The ferric uptake regulation protein, Fur, is a transcriptional regulator that helps bacteria manage their iron supply. The site addressed here spans several helices and their neighboring loops, mixing basic side chains with hydrophobic patches.

The target sequence is: MNNLLEKKAVDFCIKNKHRLTVPRLNVLKILTSSSKPMTAYQILKKLGELMDNPKPPTAYRAIEFWKKYNFVHRIESLNAYSVCSSNHLHSGGQFMICNDCGKVIETHLCSLPSAFKKILKEQMFTLSNWNLEISGVCKKCS

The starting design, a 63-residue minibinder, is: SLIRKQAFYIYRNYPGIDPGDEDDREFYFYFEGDLYLAKAEKLVDDDEDEEENYKFTISKVNQ

The binder's first helix and the long loop after it meet the target's K17–T21 loop, with contacts extending to target T58 and R61. Its first strand runs along target L20 and V22. Every outcome below comes from a prediction of interface quality, and the structures too are computed, not measured. Each step is made on, and compared with, the working design, meaning the best so far.

## Step 1: Y14Q/Q63F

What does Y14Q/Q63F do? Binder loop residue Y14 lies against target K17, H18 and R19, with a backbone hydrogen bond to R19, while the binder's terminal Q63 only grazes target M1 and N2.

The pair ranks worse. The variant cannot be placed reliably on the target, so contacts offer no explanation.

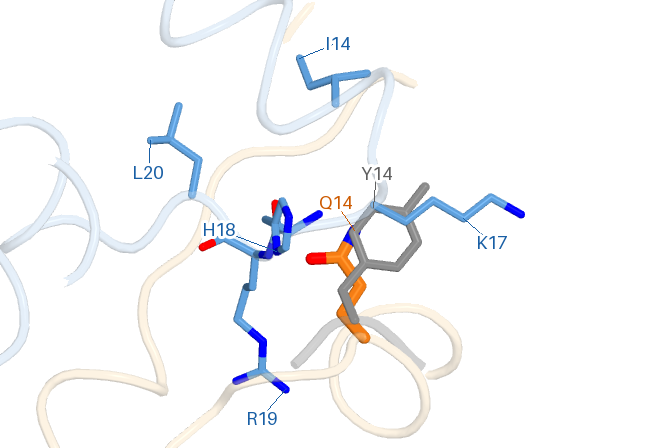
Y14Q near target K17, H18 and R19, with the old side chain gray, the new one orange and target residues blue. Here and below, any dashes link polar atoms that lie close in one sampled model; the text goes by what most predictions agree on, which may be fewer bonds.

## Step 2: P15G/E48D

How do the loop substitutions P15G/E48D fare? Binder P15 shares a main-chain hydrogen bond with target R19, and binder E48 has no lasting contact.

The ranking is about level, and neither is kept. G15 bonds to the backbones of target K17 and R19. Elsewhere, binder D18 and D24 gain salt bridges while Y11 and D23 lose packing, so gains and losses may cancel.

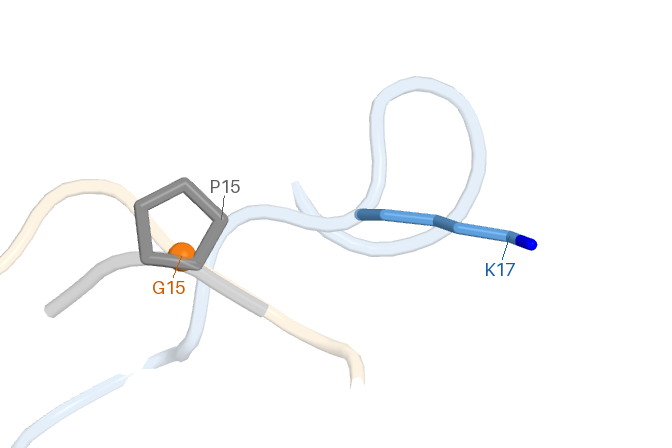
P15G beside target K17.

## Step 3: G16D

What happens when G16D adds an acid to the binder loop? The glycine just brushes target R19 and R24.

The modelled interaction is essentially unchanged, so glycine stays. D16 hydrogen bonds to target H18, but binder P15 loses its bond to target R19 and binder I17 its packing against target R61, apparently an even trade.

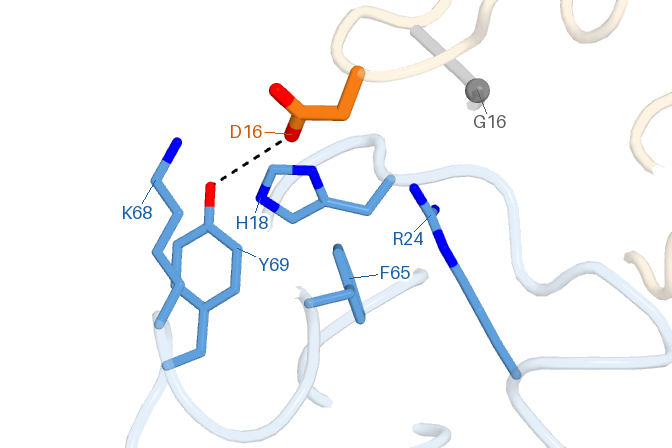
G16D with target H18, R24 and F65, the old binder overlaid on the new pose.

## Step 4: Y28N

How does the first strand respond to Y28N? Binder Y28 pairs its backbone with target L20 and rests against target L20, V22 and L25.

The calculation strongly disfavors it and yields no dependable pose. A small, polar asparagine probably cannot cover this hydrophobic patch as the ring does.

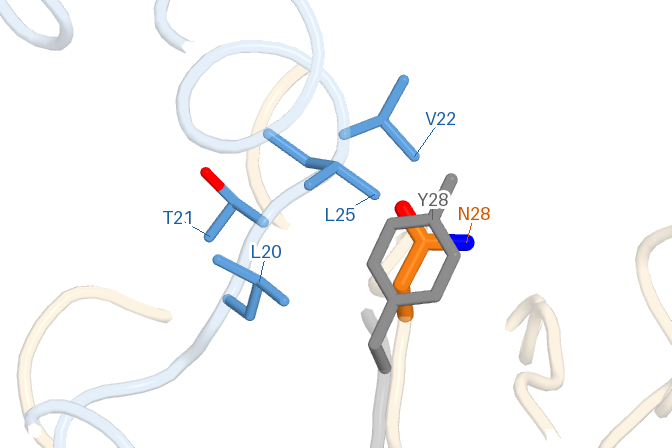
Y28N among target L20, V22 and L25.

## Step 5: G16Y/L37M

What about G16Y/L37M, at the interface's edge? Binder G16 skims target R19 and R24, and L37, on the binder's second strand, skims target V22.

Together they are predicted to destabilize the complex. Tyrosine might crowd the loop, but without a trustworthy pose or separate variants, the cause is unresolved.

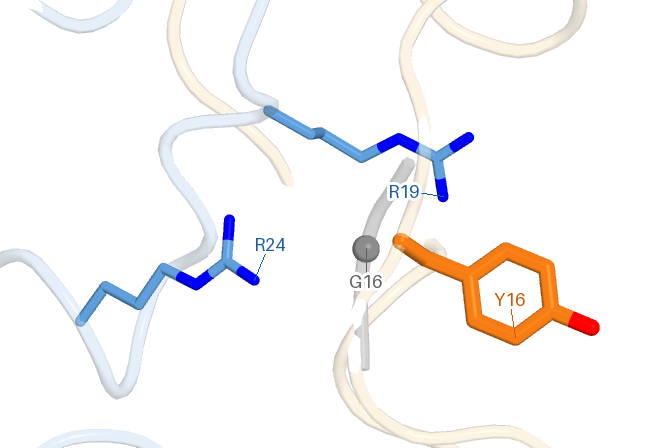
G16Y near target R19 and R24.

## Step 6: Y14N/F27P

What follows from Y14N/F27P? Binder Y14 covers target K17 through R19, and F27, on the binder's first strand, also leans on R19.

This variant ranks far worse, with an uncertain placement. Two rings around the arginine disappear, and proline lacks the backbone NH that strands use for pairing. Either change could be responsible.

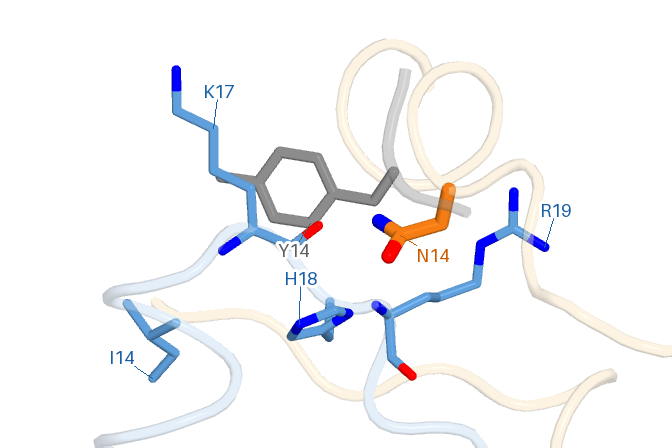
Y14N with target K17, H18 and R19, overlaid on the earlier design's pose.

## Step 7: Y11N

What does Y11N do in the first helix? Binder Y11 presses against target R19 and makes a backbone hydrogen bond to it.

The modelled interaction gets much weaker, and no reliable pose emerges. Since this substitution stands alone, it suggests that the tyrosine side chain helps hold the arginine in place.

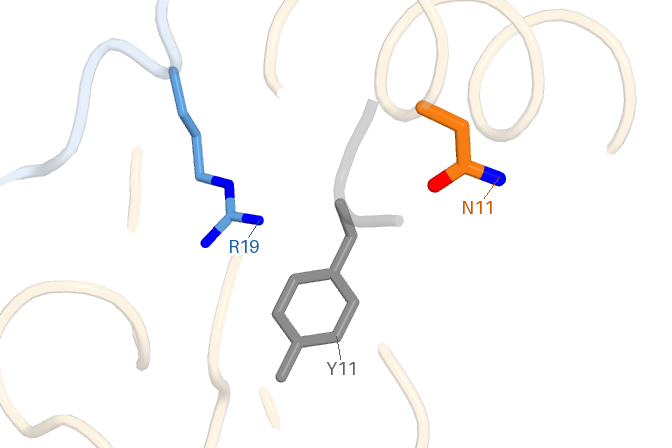
Y11N beside target R19, overlaid on the earlier design's pose.

## Step 8: Y14D/Y28L

How does Y14D/Y28L compare? Binder Y14 sits on the target's K17–R19 stretch, and binder Y28 on target L20, V22 and L25.

The pair is heavily disfavored by the calculation and has no clear placement. Although aspartate complements a basic loop and leucine stays hydrophobic, one or both may lack the reach of a tyrosine.

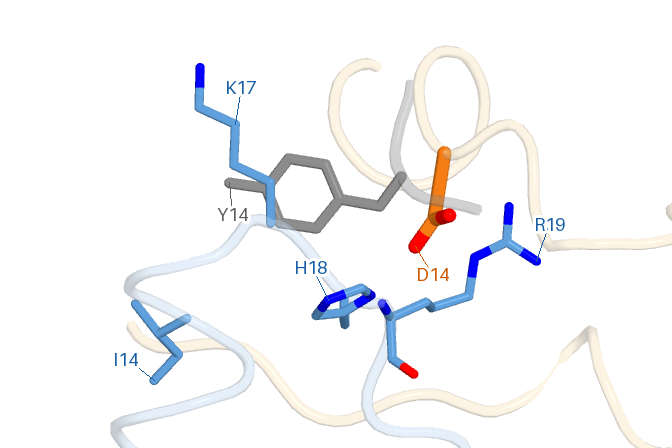
Y14D with target K17, H18 and R19, overlaid on the earlier design's pose.

## Step 9: D18G/Y30K

What comes of D18G/Y30K? Binder loop residue D18 has no steady partner, while Y30, on the first strand, lies against V10 and I14 of a target helix.

The pair ranks better and becomes the working design. K30 keeps contact with target I14 and forms a salt bridge with target D11, while G18 only grazes target R61. Lysine plausibly suits this spot because its hydrocarbon stem covers the helix as its charged tip reaches the acid, though neither substitution is tested alone.

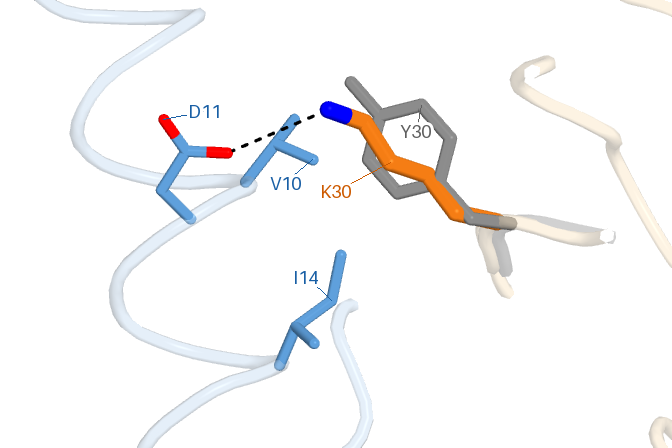
Y30K with target V10, D11 and I14.

## Step 10: E26T

How does the first strand take E26T? Binder E26 lies against target V22, and their backbones share a hydrogen bond.

The substitution is disfavored by the calculation. T26 preserves both interactions, so the contacts do not explain the drop.

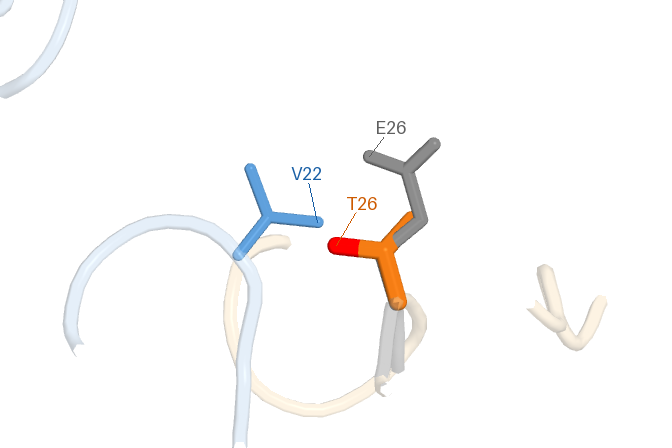
E26T beside target V22.

## Step 11: I10Q

What is the effect of I10Q? Binder I10, in the first helix, makes only glancing contact with target R19.

The modelled interaction gets weaker. Q10 touches the arginine just as lightly, so the cause may lie within the binder, perhaps in how its helix packs.

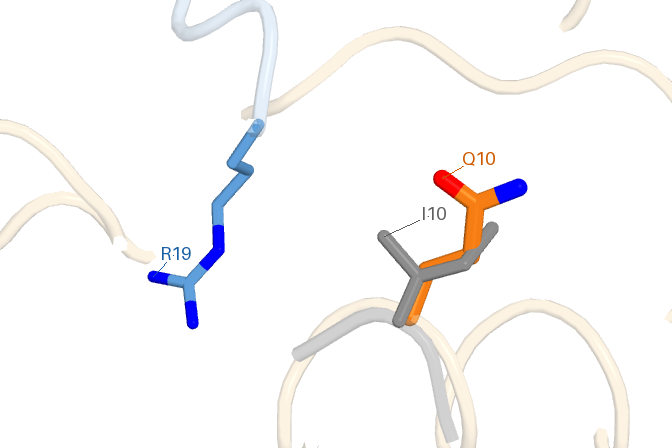
I10Q near target R19.

## Step 12: Y14Q

What does Y14Q do by itself? Binder Y14 still spans target K17, H18 and R19, with its backbone hydrogen bond to R19.

It ranks far worse. Q14 retains that bond and the contacts with target K17 and R19, but no longer lies against H18. A flexible amide probably fits this loop less fully than a broad ring.

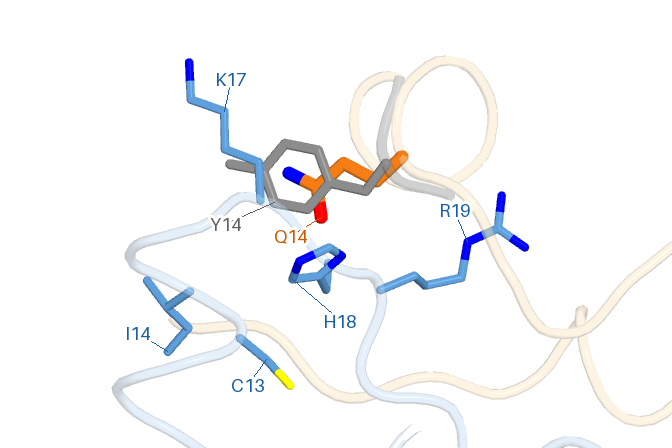
Y14Q with target K17, H18 and R19.

## Step 13: Y14T

And what of Y14T? It replaces the same binder ring, lying across target K17 through R19, with a short, branched side chain.

It is predicted to destabilize the complex. T14 touches all three residues and adds a hydrogen bond to target R19, yet binder P15 and G16 lose their backbone bonds to target R19 and R24, respectively. Tyrosine may therefore help position the binder's own loop too.

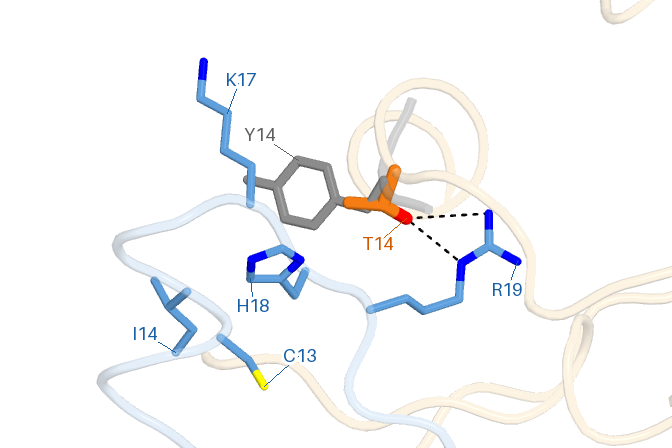
Y14T with target K17, H18 and R19.

## Step 14: Y11S/Y14D

Where does Y11S/Y14D land? Both binder tyrosines contact target R19 and make backbone hydrogen bonds to it, and Y14 also covers target K17 and H18.

The ranking is much worse, with no dependable pose. Losing both rings likely strips away much of the surface that cradles the arginine.

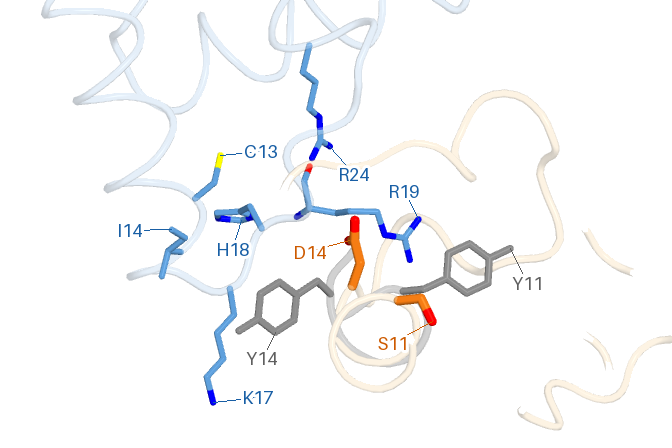
Y11S/Y14D with target K17, H18, R19 and R24, overlaid on the earlier design's pose.

## Step 15: I17D

What happens when I17D swaps a hydrophobic loop residue for an acid? In the working design, binder I17 nestles among target T21, P23, R24 and R61.

The calculation favors the substitution, and it is carried forward. D17 forms a salt bridge with target R24 while staying against R61. With two arginines nearby, a carboxylate is probably a better match than a hydrocarbon.

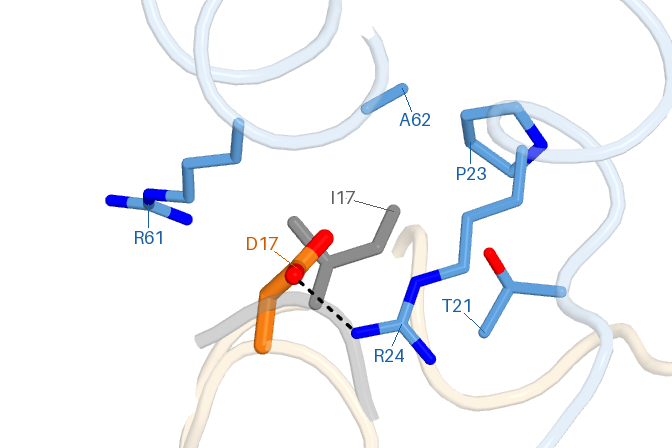
I17D among target T21, P23, R24 and R61.

## Step 16: G16K/D24A

How does the loop respond to G16K/D24A? Binder G16 lightly touches target R19 and R24, and binder D24 has a backbone hydrogen bond to R19.

The modelled interaction weakens. K16 grazes target R19 and A24 rests against it. Binder I10 gains a backbone bond to that arginine, but Y11 loses its packing there and P15 its bond. Making the loop more positive beside a basic surface may be the problem, though the two effects cannot be separated.

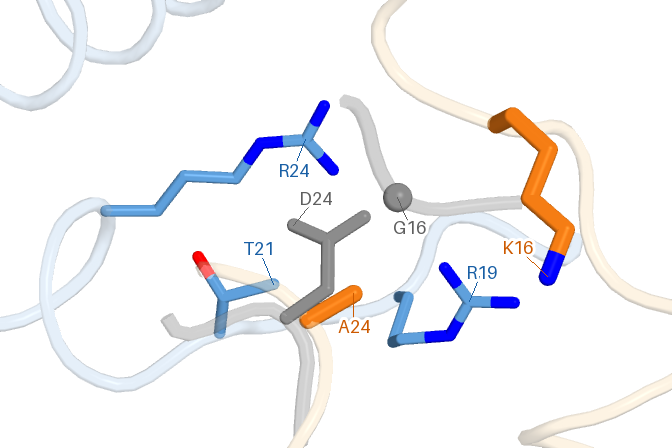
G16K/D24A with target R19, T21 and R24.

## Step 17: Y14Q

How does Y14Q fare now that the binder carries D17? The tyrosine's partners remain target K17, H18 and R19.

It ranks worse. As in step 12, Q14 keeps the backbone bond and its contacts with target K17 and R19 but loses H18, suggesting that the ring's coverage still matters.

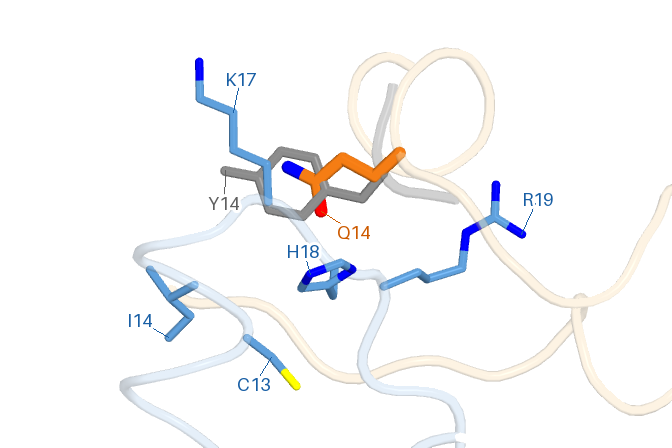
Y14Q beside target K17, H18 and R19.

## Step 18: F27Q/Q63N

What results from F27Q/Q63N? Binder strand residue F27 lies against target R19, while the binder's terminal Q63 scarcely reaches target M1 and N2.

The pair is predicted to destabilize the complex greatly, and its placement is uncertain. Losing the ring beside the arginine seems the likelier cause, although position 27 is never changed alone.

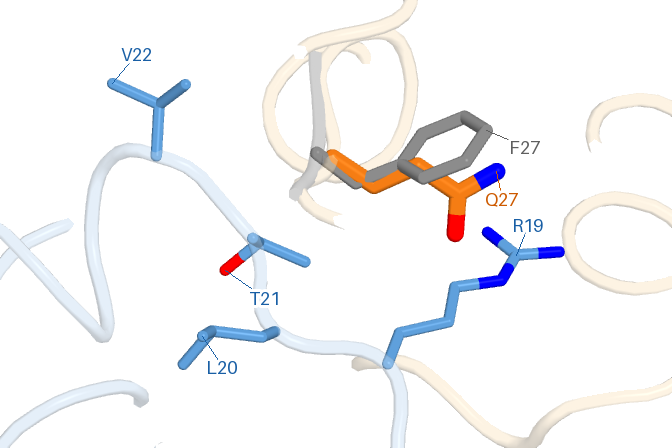
F27Q with target R19, L20, T21 and V22.

## Step 19: D23Y

What does D23Y do in the loop? Binder D23 sits against target P23 and T58 and hydrogen bonds to T58.

The modelled interaction gets stronger, and the substitution is kept. Y23 lies against target P23 and M51 and hydrogen bonds to the backbone of target D52. Binder D21 takes over the packing and hydrogen bond at target T58, and binder E22 bonds to the backbone of target K55. The longer, aromatic side chain appears to extend the interface onto a second target loop.

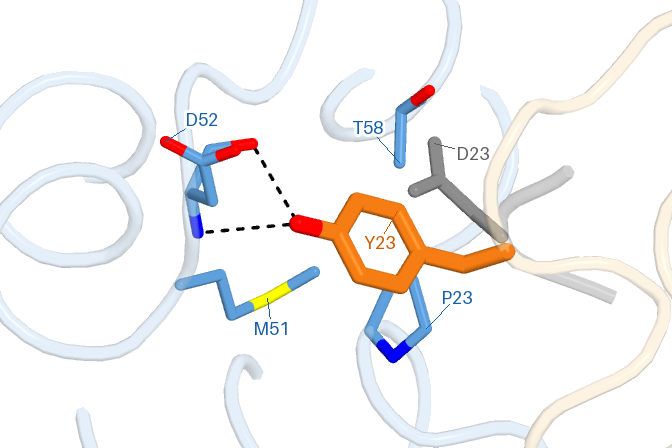
D23Y with target P23, M51, D52 and T58.

## The resulting design

The best design overall carries I17D/D18G/D23Y/Y30K and ranks far better than the start, with a confidently predicted interface.

Its sequence is: SLIRKQAFYIYRNYPGDGPGDEYDREFYFKFEGDLYLAKAEKLVDDDEDEEENYKFTISKVNQ

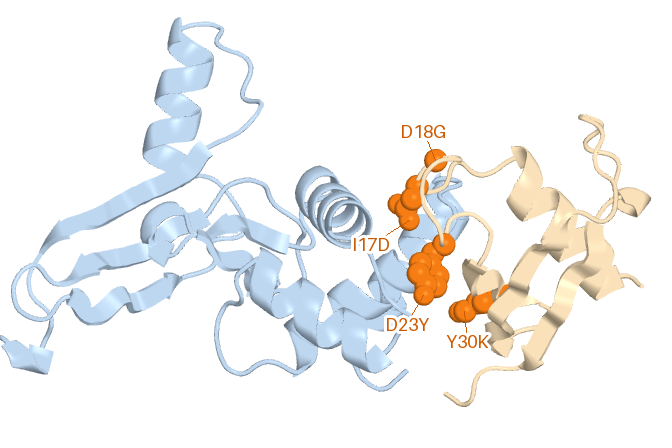
The whole final complex, with the target pale blue, the binder pale orange and side chains that differ from the start as orange spheres.

## What this target wants

The predictions favor an aromatic core, with binder Y11, Y14 and F27 around target R19 and binder Y28 over target L20, V22 and L25. Single substitutions support the three tyrosines, while the case for F27 rests on paired changes. Main-chain hydrogen bonds from binder P15, E26 and Y28 align this core with the target.

Around it, the calculation favors side chains matched to their neighbors: an acid at binder position 17 for target R24, and a tyrosine at 23 to reach target M51 and D52. Lysine at binder position 30, facing target D11, is favored in combination with glycine at 18. In the final model, binder D21 and D24 also form salt bridges with target R61 and R19, respectively.

The predictions argue against trading core rings for smaller polar residues, even ones that preserve hydrogen bonds, and more tentatively against bulk at binder position 16 or extra positive charge in that loop. They also favor keeping binder I10 and E26, a reminder that a substitution can leave the contacts intact and still rank worse.